Interface substitutions in a nanobody against a PIN domain protein

The target was a bacterial protein annotated as a predicted nucleic acid-binding protein containing a PIN domain.

Target sequence: MKVLCDTNVLLDLFLEREPFFENSSQVVGLAEQGKIDGWICGTTVTTIFYLLEKALSRTEAEKNVGKLLKIYHVANVNRVILEGALTNGFRDYEDGVLYQSAIHANLEAIITRNQKDFTKSTLPVYSPSEFLHATDVL

Starting nanobody, numbered sequentially along the chain: QLQLVESGGGLVQAGGSMRLSCAASGTGNIFVMGWHRQAPGKQRELVAKIIGGVTIYDDSVKGRFTISRDNTKNTVYLQMNSLKVEDTAVYYCAALPIEPILEVYWGQGTQVTVSS

Co-folded model of the target and the binder:
């Protein structure tokens, strides 16, 4: 299953943000174990680096982005994707770009704790808790 | 919605082998497929499941049972070797689709009876 992971899910992991940290850690664990084919948007990588450098240090940003790139495939961001995000009806432009990158990479779902920001998505959108619960009940 | 059809159950002698099949039909992609069983007077329990290509087994069947999946046919198989009388149960196919992710779909079940 090809799944796009939202920027905030990864920030919750790297910044240990409660109450979300544990679920984000387990979702990343599914990608690391190969239970899901994990993807991130190209803009997610640069956003994570910037925010981790400010919140922690340059060294921690390098370390964590390095780990991220070993686990996740990166969905491209090109002109078509950036232009598509201007007209796809998303309230937040960055979320619109993230969605367009997922569509053009033929991904199958989006994991985010802000599902309401993705109501325009034609892909299924799951919270980390929903996704983990579904894998446990089967 | 998904429909699951099990096949391959029946009567087998202890120490024997049996292969169960489950074909999924319907719309959408399937995230997880697996097998559960319910013995007389017991609750339904996990036997084996596949998530992505990762196989997970109950300890009672490890080394004897093998789960496999044909993604092109949306079919899951359970190869059961070295069967024991305690493996006697109704075996249920289960599937979790990508959407809706919280709805587990069940087959009707197939009886496996292991005689001594």
């Amino acid at each position: 299953m090809k799944v796009l992971c939202d920027t905030n899910v990864l920030l919750d992991l790297f910044l240990e943000r409660e109450p979300f940290f544990e679920n984000s850690s387990q979702v990343v664990g599914l990608a690391e174990q190969g239970k899901i084919d994990g993807w991130i948007c190209g803009t997610t990588v640069t956003t994570i680096f910037y925010l981790l450098e400010k919140a922690l240090s340059r060294t921690e940003a390098e370390k964590n982005v390095g780990k991220l790139l070993k686990i996740y495939h990166v969905a491209n961001v090109n002109r078509v994707i950036l232009e598509g995000a201007l007209t796809n009806g998303f309230r937040d432009y960055e979320d619109g770009v993230l969605y367009q990158s997922a569509i053009h990479a033929n991904l199958e779902a989006i994991i985010t704790r802000n599902q309401k920001d993705f109501t325009k998505s034609t892909l299924p959108v799951y919270s980390p808790s929903e996704f983990l619960h579904a894998t446990d009940v089967l | 919605q998904l429909q699951l059809v099990e096949s391959g159950g029946g009567l087998v002698q202890a120490g024997g082998s049996m292969r169960l099949s489950c074909a999924a039909s319907g719309t959408g992609n399937i995230f997880v497929m697996g097998w559960h069983r319910q013995a007389p007077g017991k609750q339904r329990e996990l036997v084996a499941k596949i998530i992505g290509g990762v196989t997970i087994y109950d300890d009672s069947v490890k080394g004897r049972f093998t789960i496999s999946r044909d993604n092109t046919k949306n079919t899951v198989y359970l190869q059961m070797n070295s069967l024991k009388v305690e493996d006697t149960a109704v075996y249920y196919c289960a599937a979790l689709p990508i959407e809706p992710i919280l709805e587990v779909y069940w087959g009707q079940g197939t009886q496996v009876t292991v005689s001594s």

All structures and binding outcomes here were computed from modeled complexes, not measured.

The V54L mutant was predicted to lose much of the affinity of the starting design, which served as the reference. Binder V54, in CDR2, had rested against target K35. Leucine reaches farther and branches differently, so it may have fitted poorly there, but the mutant could not be placed reliably on the target.

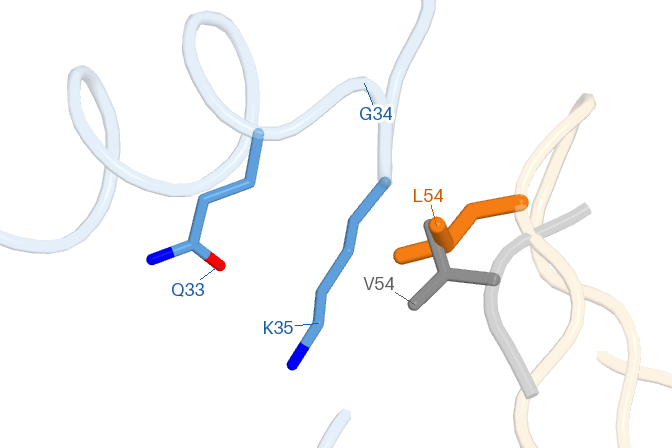
V54L near target Q33, G34 and K35, with the old side chain in gray, the new one in orange and target residues in blue. Throughout, dashed lines are the polar contacts of just the one model drawn; the text goes by what most predictions agree on, which may be fewer bonds.

For F31M/I51Q, predicted affinity was sharply down. Binder F31, in CDR1, had nestled among target M1, I36, F131 and T135, while I51, in CDR2, lay against target K35. Removing an aromatic ring from a largely hydrophobic patch and making a nonpolar contact polar could each have been costly. No dependable complex emerged, and the two effects could not be separated.

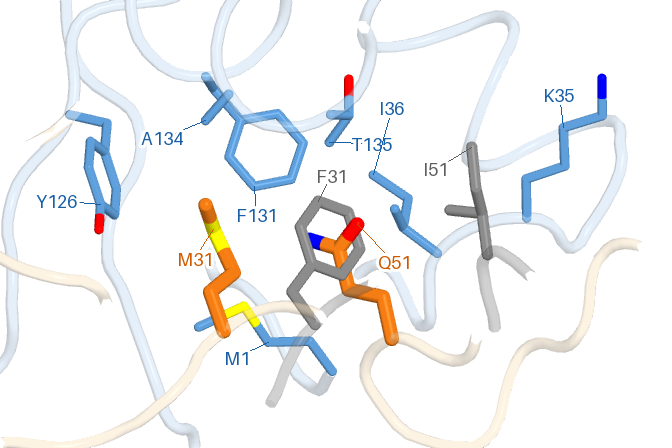
F31M/I51Q with target residues including M1, K35, I36, F131 and T135.

Carrying I98L, the modeled complex appeared far less stable than the reference. Binder I98, in CDR3, had touched target M1, E108 and P124, and its backbone had hydrogen-bonded to target Y126. Leucine is an isomer of isoleucine, so shape probably mattered more than size, although the mutant's binding geometry remained uncertain.

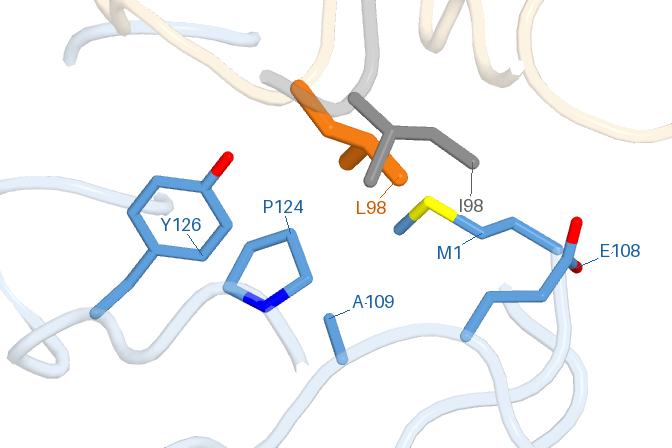
I98L with target M1, E108, A109, P124 and Y126.

L96V/I101Y was predicted to be unfavorable for binding. In CDR3, L96 had met target A134, and I101 had lain across target Y126, F131 and A134. One side chain became shorter and the other bulkier and more polar. Without a trustworthy model of the new contacts, neither could be singled out.

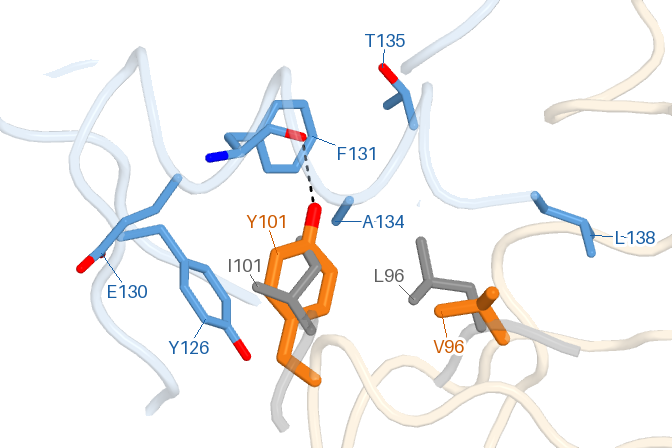
L96V/I101Y with target residues including Y126, F131, A134 and L138.

With I51R, the complex was predicted to be much more loosely bound. Binder I51 had leaned on target K35, and arginine would bring a positive charge close to that lysine. Repulsion or the loss of a compact nonpolar contact might explain the result, but the mutant's placement was too uncertain to tell.

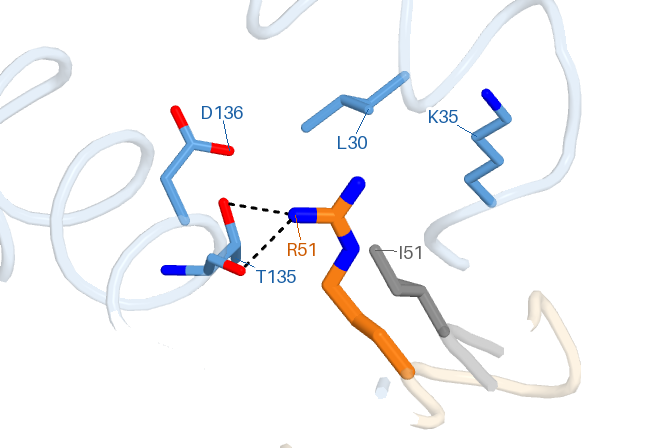
I51R with target L30, K35, T135 and D136.

The binder was changed by G52S, and predicted binding was impaired. This CDR2 glycine had only grazed target G34 and K35, and the mutant gave no reliable arrangement to inspect. The loop may have needed glycine's small size or backbone freedom. The starting design remained the reference.

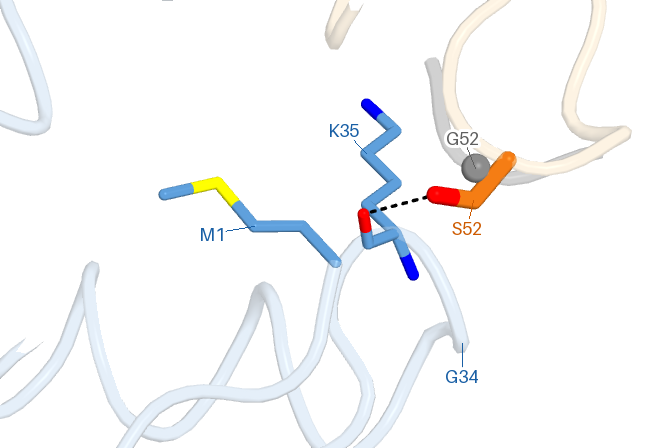
G52S with target M1, G34 and K35.

The I101M mutant was expected to keep roughly the affinity of the reference. Methionine gave up isoleucine's packing against target Y126, F131 and A134, merely brushing Y126, while binder V104 picked up a contact with target L138. Either that gain compensated or the packing at position 101 contributed little. The substitution was not kept.

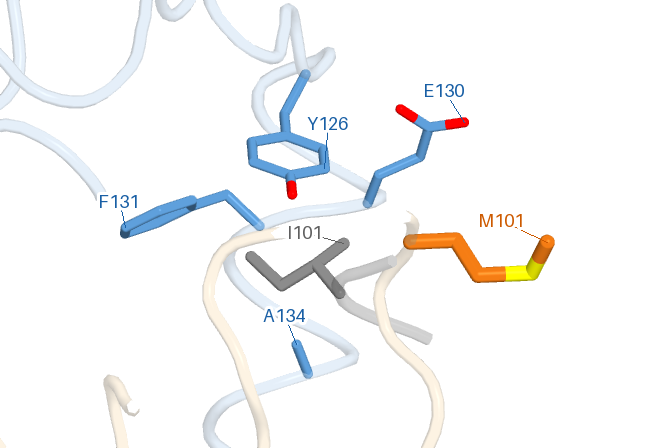
I101M with target Y126, E130, F131 and A134.

For A95W, computed affinity fell steeply. Binder A95, in CDR3, had made only glancing contact with target L138. No credible complex was obtained, but tryptophan plausibly needed more room than the site offered. A faint contact does not necessarily mark a cavity that can be filled.

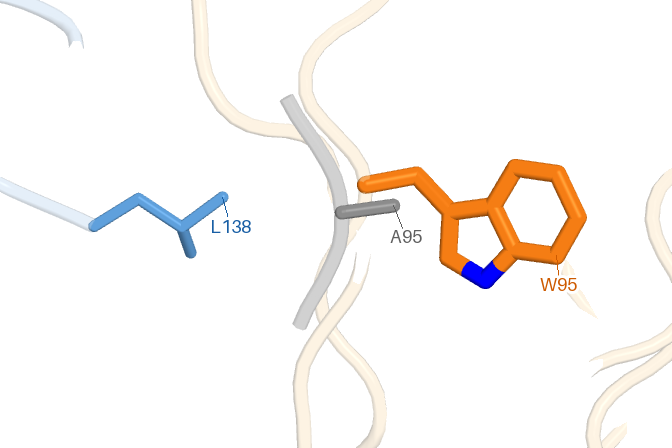
A95W with target L138.

Carrying V32I, the modeled complex appeared far more stable than the reference. Binder V32, in CDR1, had touched target L138, and isoleucine held that contact while also reaching target T135. Elsewhere, binder L102 gained packing with target F131 and binder V104 with target L138. Binder I98 lost its backbone hydrogen bond to target Y126, and binder E99 its contact with target P124. The extra carbon probably filled space while preserving valine's branching near the backbone. This mutant became the reference.

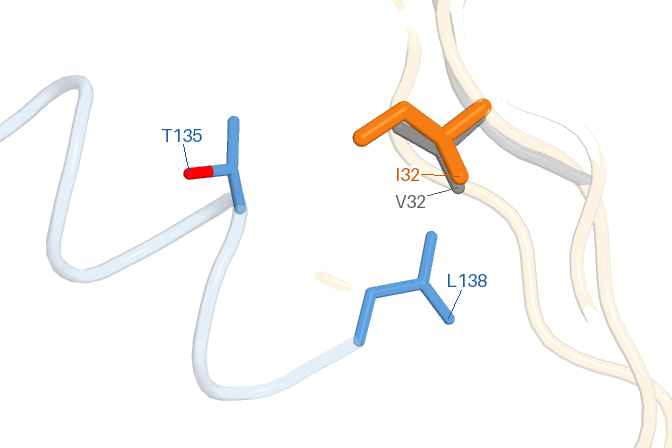
V32I with target T135 and L138.

L96I was predicted to be favorable for binding. Leucine had packed against target A134, whereas isoleucine met both A134 and L138, suggesting that its shape better suited the target's hydrophobic C-terminal end. Binder V54 also reached target G34. The backbone hydrogen bond to target Y126 passed from binder E99 to I98, and E99 again touched target P124, while binder L102 lost contact with target Y126 and F131. L96I joined V32I in the reference.

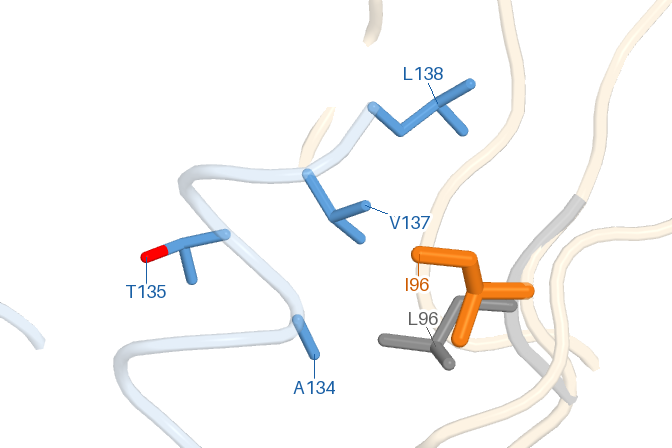
L96I with target A134, T135, V137 and L138.

With E99A, the modeled complex seemed about as tightly bound as before. Alanine at this CDR3 position touched target P124 just as glutamate had, which suggested that the negative charge and longer side chain added little. The reference was unchanged.

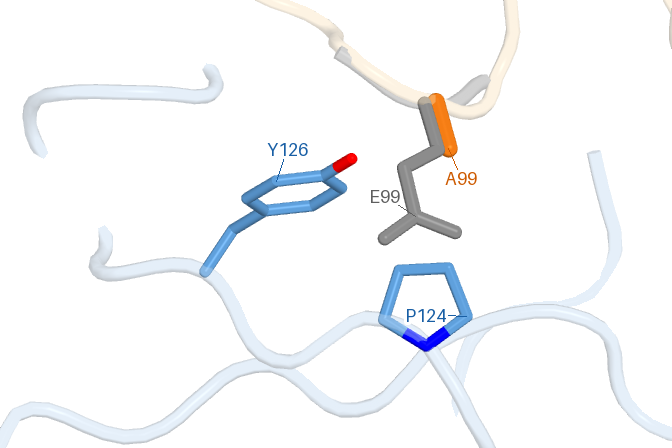
E99A with target P124 and Y126.

The binder was changed by I98L/E99D, and weaker predicted binding followed. L98 retained the contacts with target M1 and E108 and the backbone hydrogen bond to target Y126, and it added target A109. D99 stayed against target P124 and formed its own hydrogen bond to Y126. These contacts did not explain the decline, though its direction agreed with the earlier result for I98L alone. The pair was set aside.

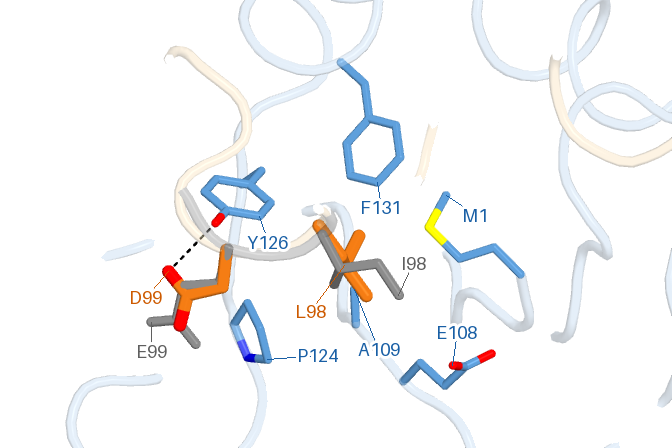
I98L/E99D with target residues including M1, E108, A109, P124 and Y126.

The F31Y mutant was predicted to lose affinity. Tyrosine still met target M1, I36, F131 and A134, but it lacked phenylalanine's contact with target T135, and binder I101 no longer packed against target A134. The added hydroxyl may have been awkward to accommodate in such nonpolar surroundings. Phenylalanine was retained.

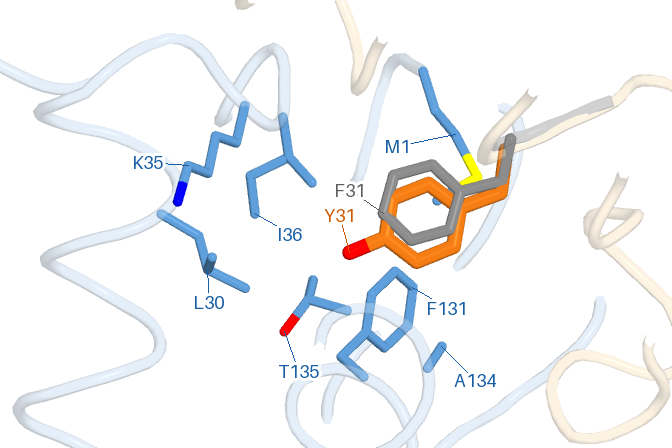
F31Y with target residues including M1, I36, F131, A134 and T135.

For E99G/I101T, predicted affinity was up. G99 exchanged glutamate's contact with target P124 for a backbone hydrogen bond to target Y126, which binder I98 gave up. T101 only skimmed Y126, where isoleucine had covered target Y126, F131 and A134. Binder L102 now packed against that same patch and left target E130 and H133. A more flexible CDR3 with smaller side chains may have let the leucine settle on a more hydrophobic surface, though neither substitution could be credited alone. Both entered the reference.

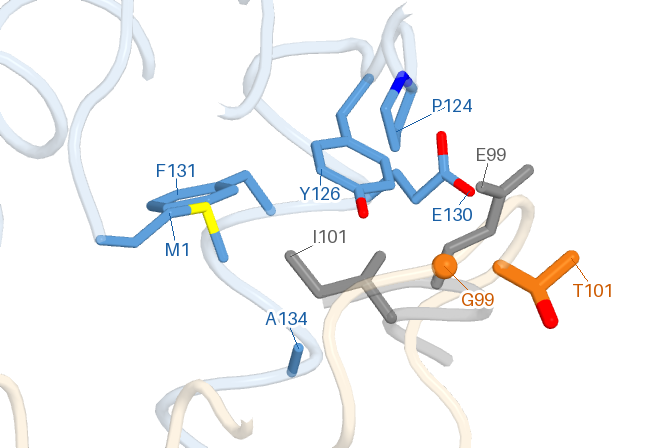
E99G/I101T with target residues including P124, Y126, E130, F131 and A134.

Carrying L102N, the complex was predicted to be far less stable than the reference. Binder L102 had covered target Y126, F131 and A134, and a polar amide would probably be a poor partner for those rings and that methyl group. The mutant's own contacts could not be established, and it was dropped.

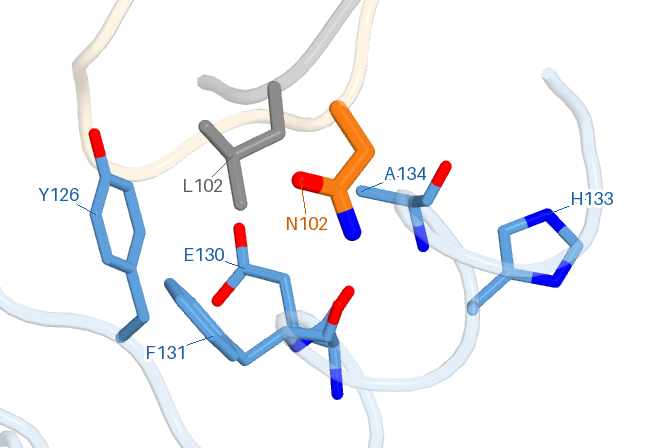
L102N laid onto the earlier design's pose, with target Y126, E130, F131, H133 and A134.

I98Y was computed to be strongly unfavorable for binding. Isoleucine had contacted target M1 and E108, but tyrosine kept only M1, and a new contact between binder I51 and target T135 did not make up the difference. Together with the leucine mutants, this suggested a site suited to isoleucine's particular shape. I98 stayed.

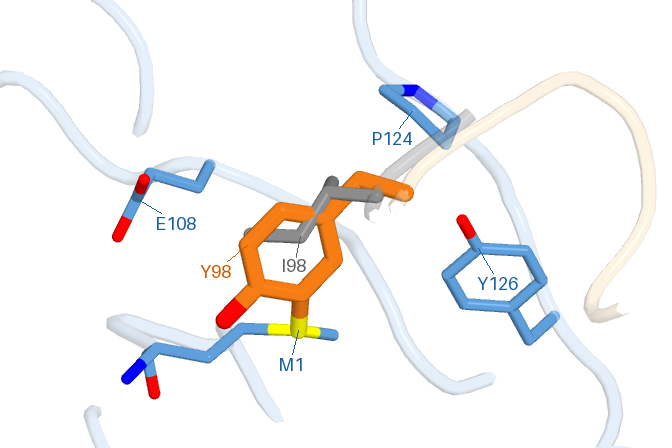
I98Y with target M1, E108, P124 and Y126.

With L102Y, the complex seemed much more loosely bound in the prediction, and no convincing arrangement replaced leucine's packing against target Y126, F131 and A134. Since asparagine had also fared badly, the patch probably preferred a medium-sized aliphatic side chain to either a polar amide or a bulky phenol. L102 was kept.

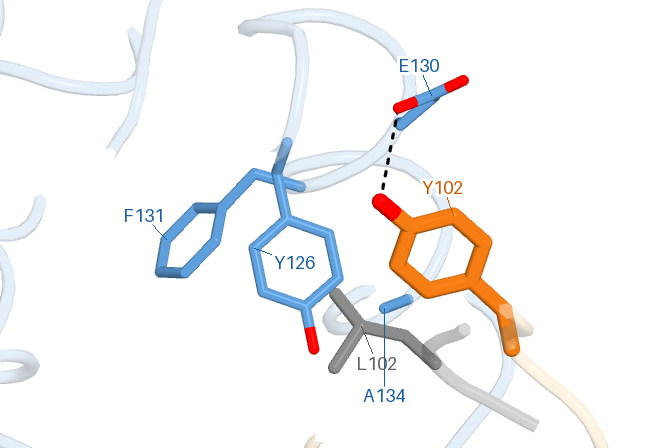
L102Y with target Y126, E130, F131 and A134.

The binder was changed by T101Y, with essentially no net effect on predicted binding. Threonine had scarcely reached target Y126, and tyrosine made no consistent contact with the target. Position 101 apparently lay at the margin of this interface, where a large side chain was tolerated without helping. Threonine was retained.

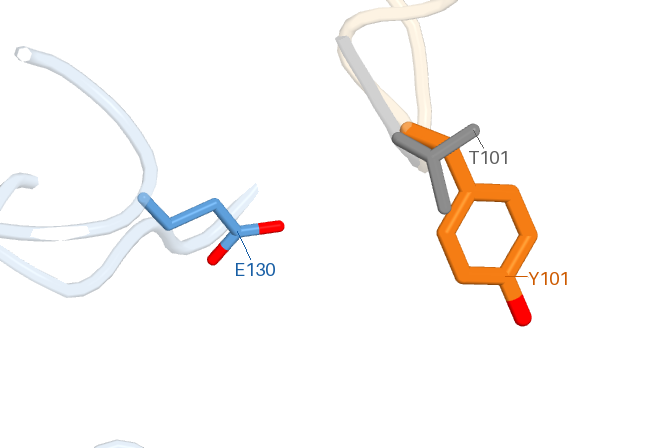
T101Y with target E130.

The best design overall carried V32I/L96I/E99G/I101T. It was predicted to bind far better than the starting nanobody, and its interface was modeled with confidence.

Final sequence: QLQLVESGGGLVQAGGSMRLSCAASGTGNIFIMGWHRQAPGKQRELVAKIIGGVTIYDDSVKGRFTISRDNTKNTVYLQMNSLKVEDTAVYYCAAIPIGPTLEVYWGQGTQVTVSS

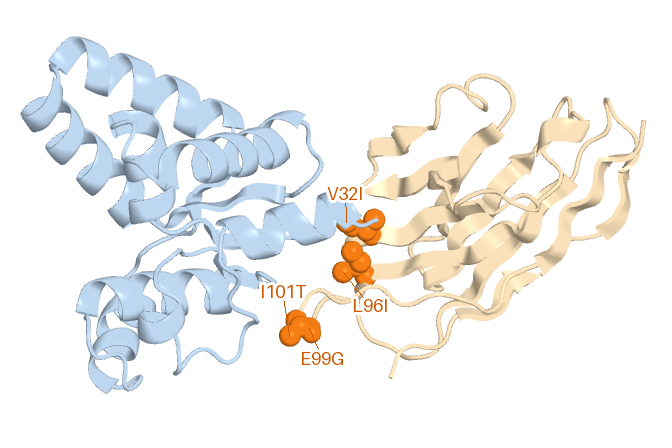
The whole final complex, with the target in pale blue, the binder in pale orange and the side chains of V32I/L96I/E99G/I101T as orange spheres.

Against this target, the predictions favored closely fitted nonpolar side chains. Isoleucines at binder positions 32 and 96 gathered around target L138 and reached T135 and A134, respectively. Binder H36, K49 and A94 also surrounded L138, with K49 hydrogen-bonding to the target backbone at T135 and L138. Phenylalanine at binder position 31 suited the patch formed by target M1, I36, F131 and T135. Isoleucine at 98 suited target M1 and E108, and leucine at 102 suited target Y126, F131 and A134. Hydrogen bonds from binder N29 to target E108 and from the backbone of binder G99 to target Y126 accompanied this packing.

The predictions also favored keeping binder I51, G52 and V54 beside target K35, and a small residue at binder position 95. Positions 99 and 101 were more permissive, with glycine and threonine beneficial as a pair. The changes to avoid were a hydroxyl on the ring at 31, arginine at 51, serine at 52, tryptophan at 95, tyrosine at 98, and a polar or bulky aromatic side chain at 102. Even leucine was disfavored at 54 and 98, suggesting that a hydrophobic side chain also needed the shape to match its site.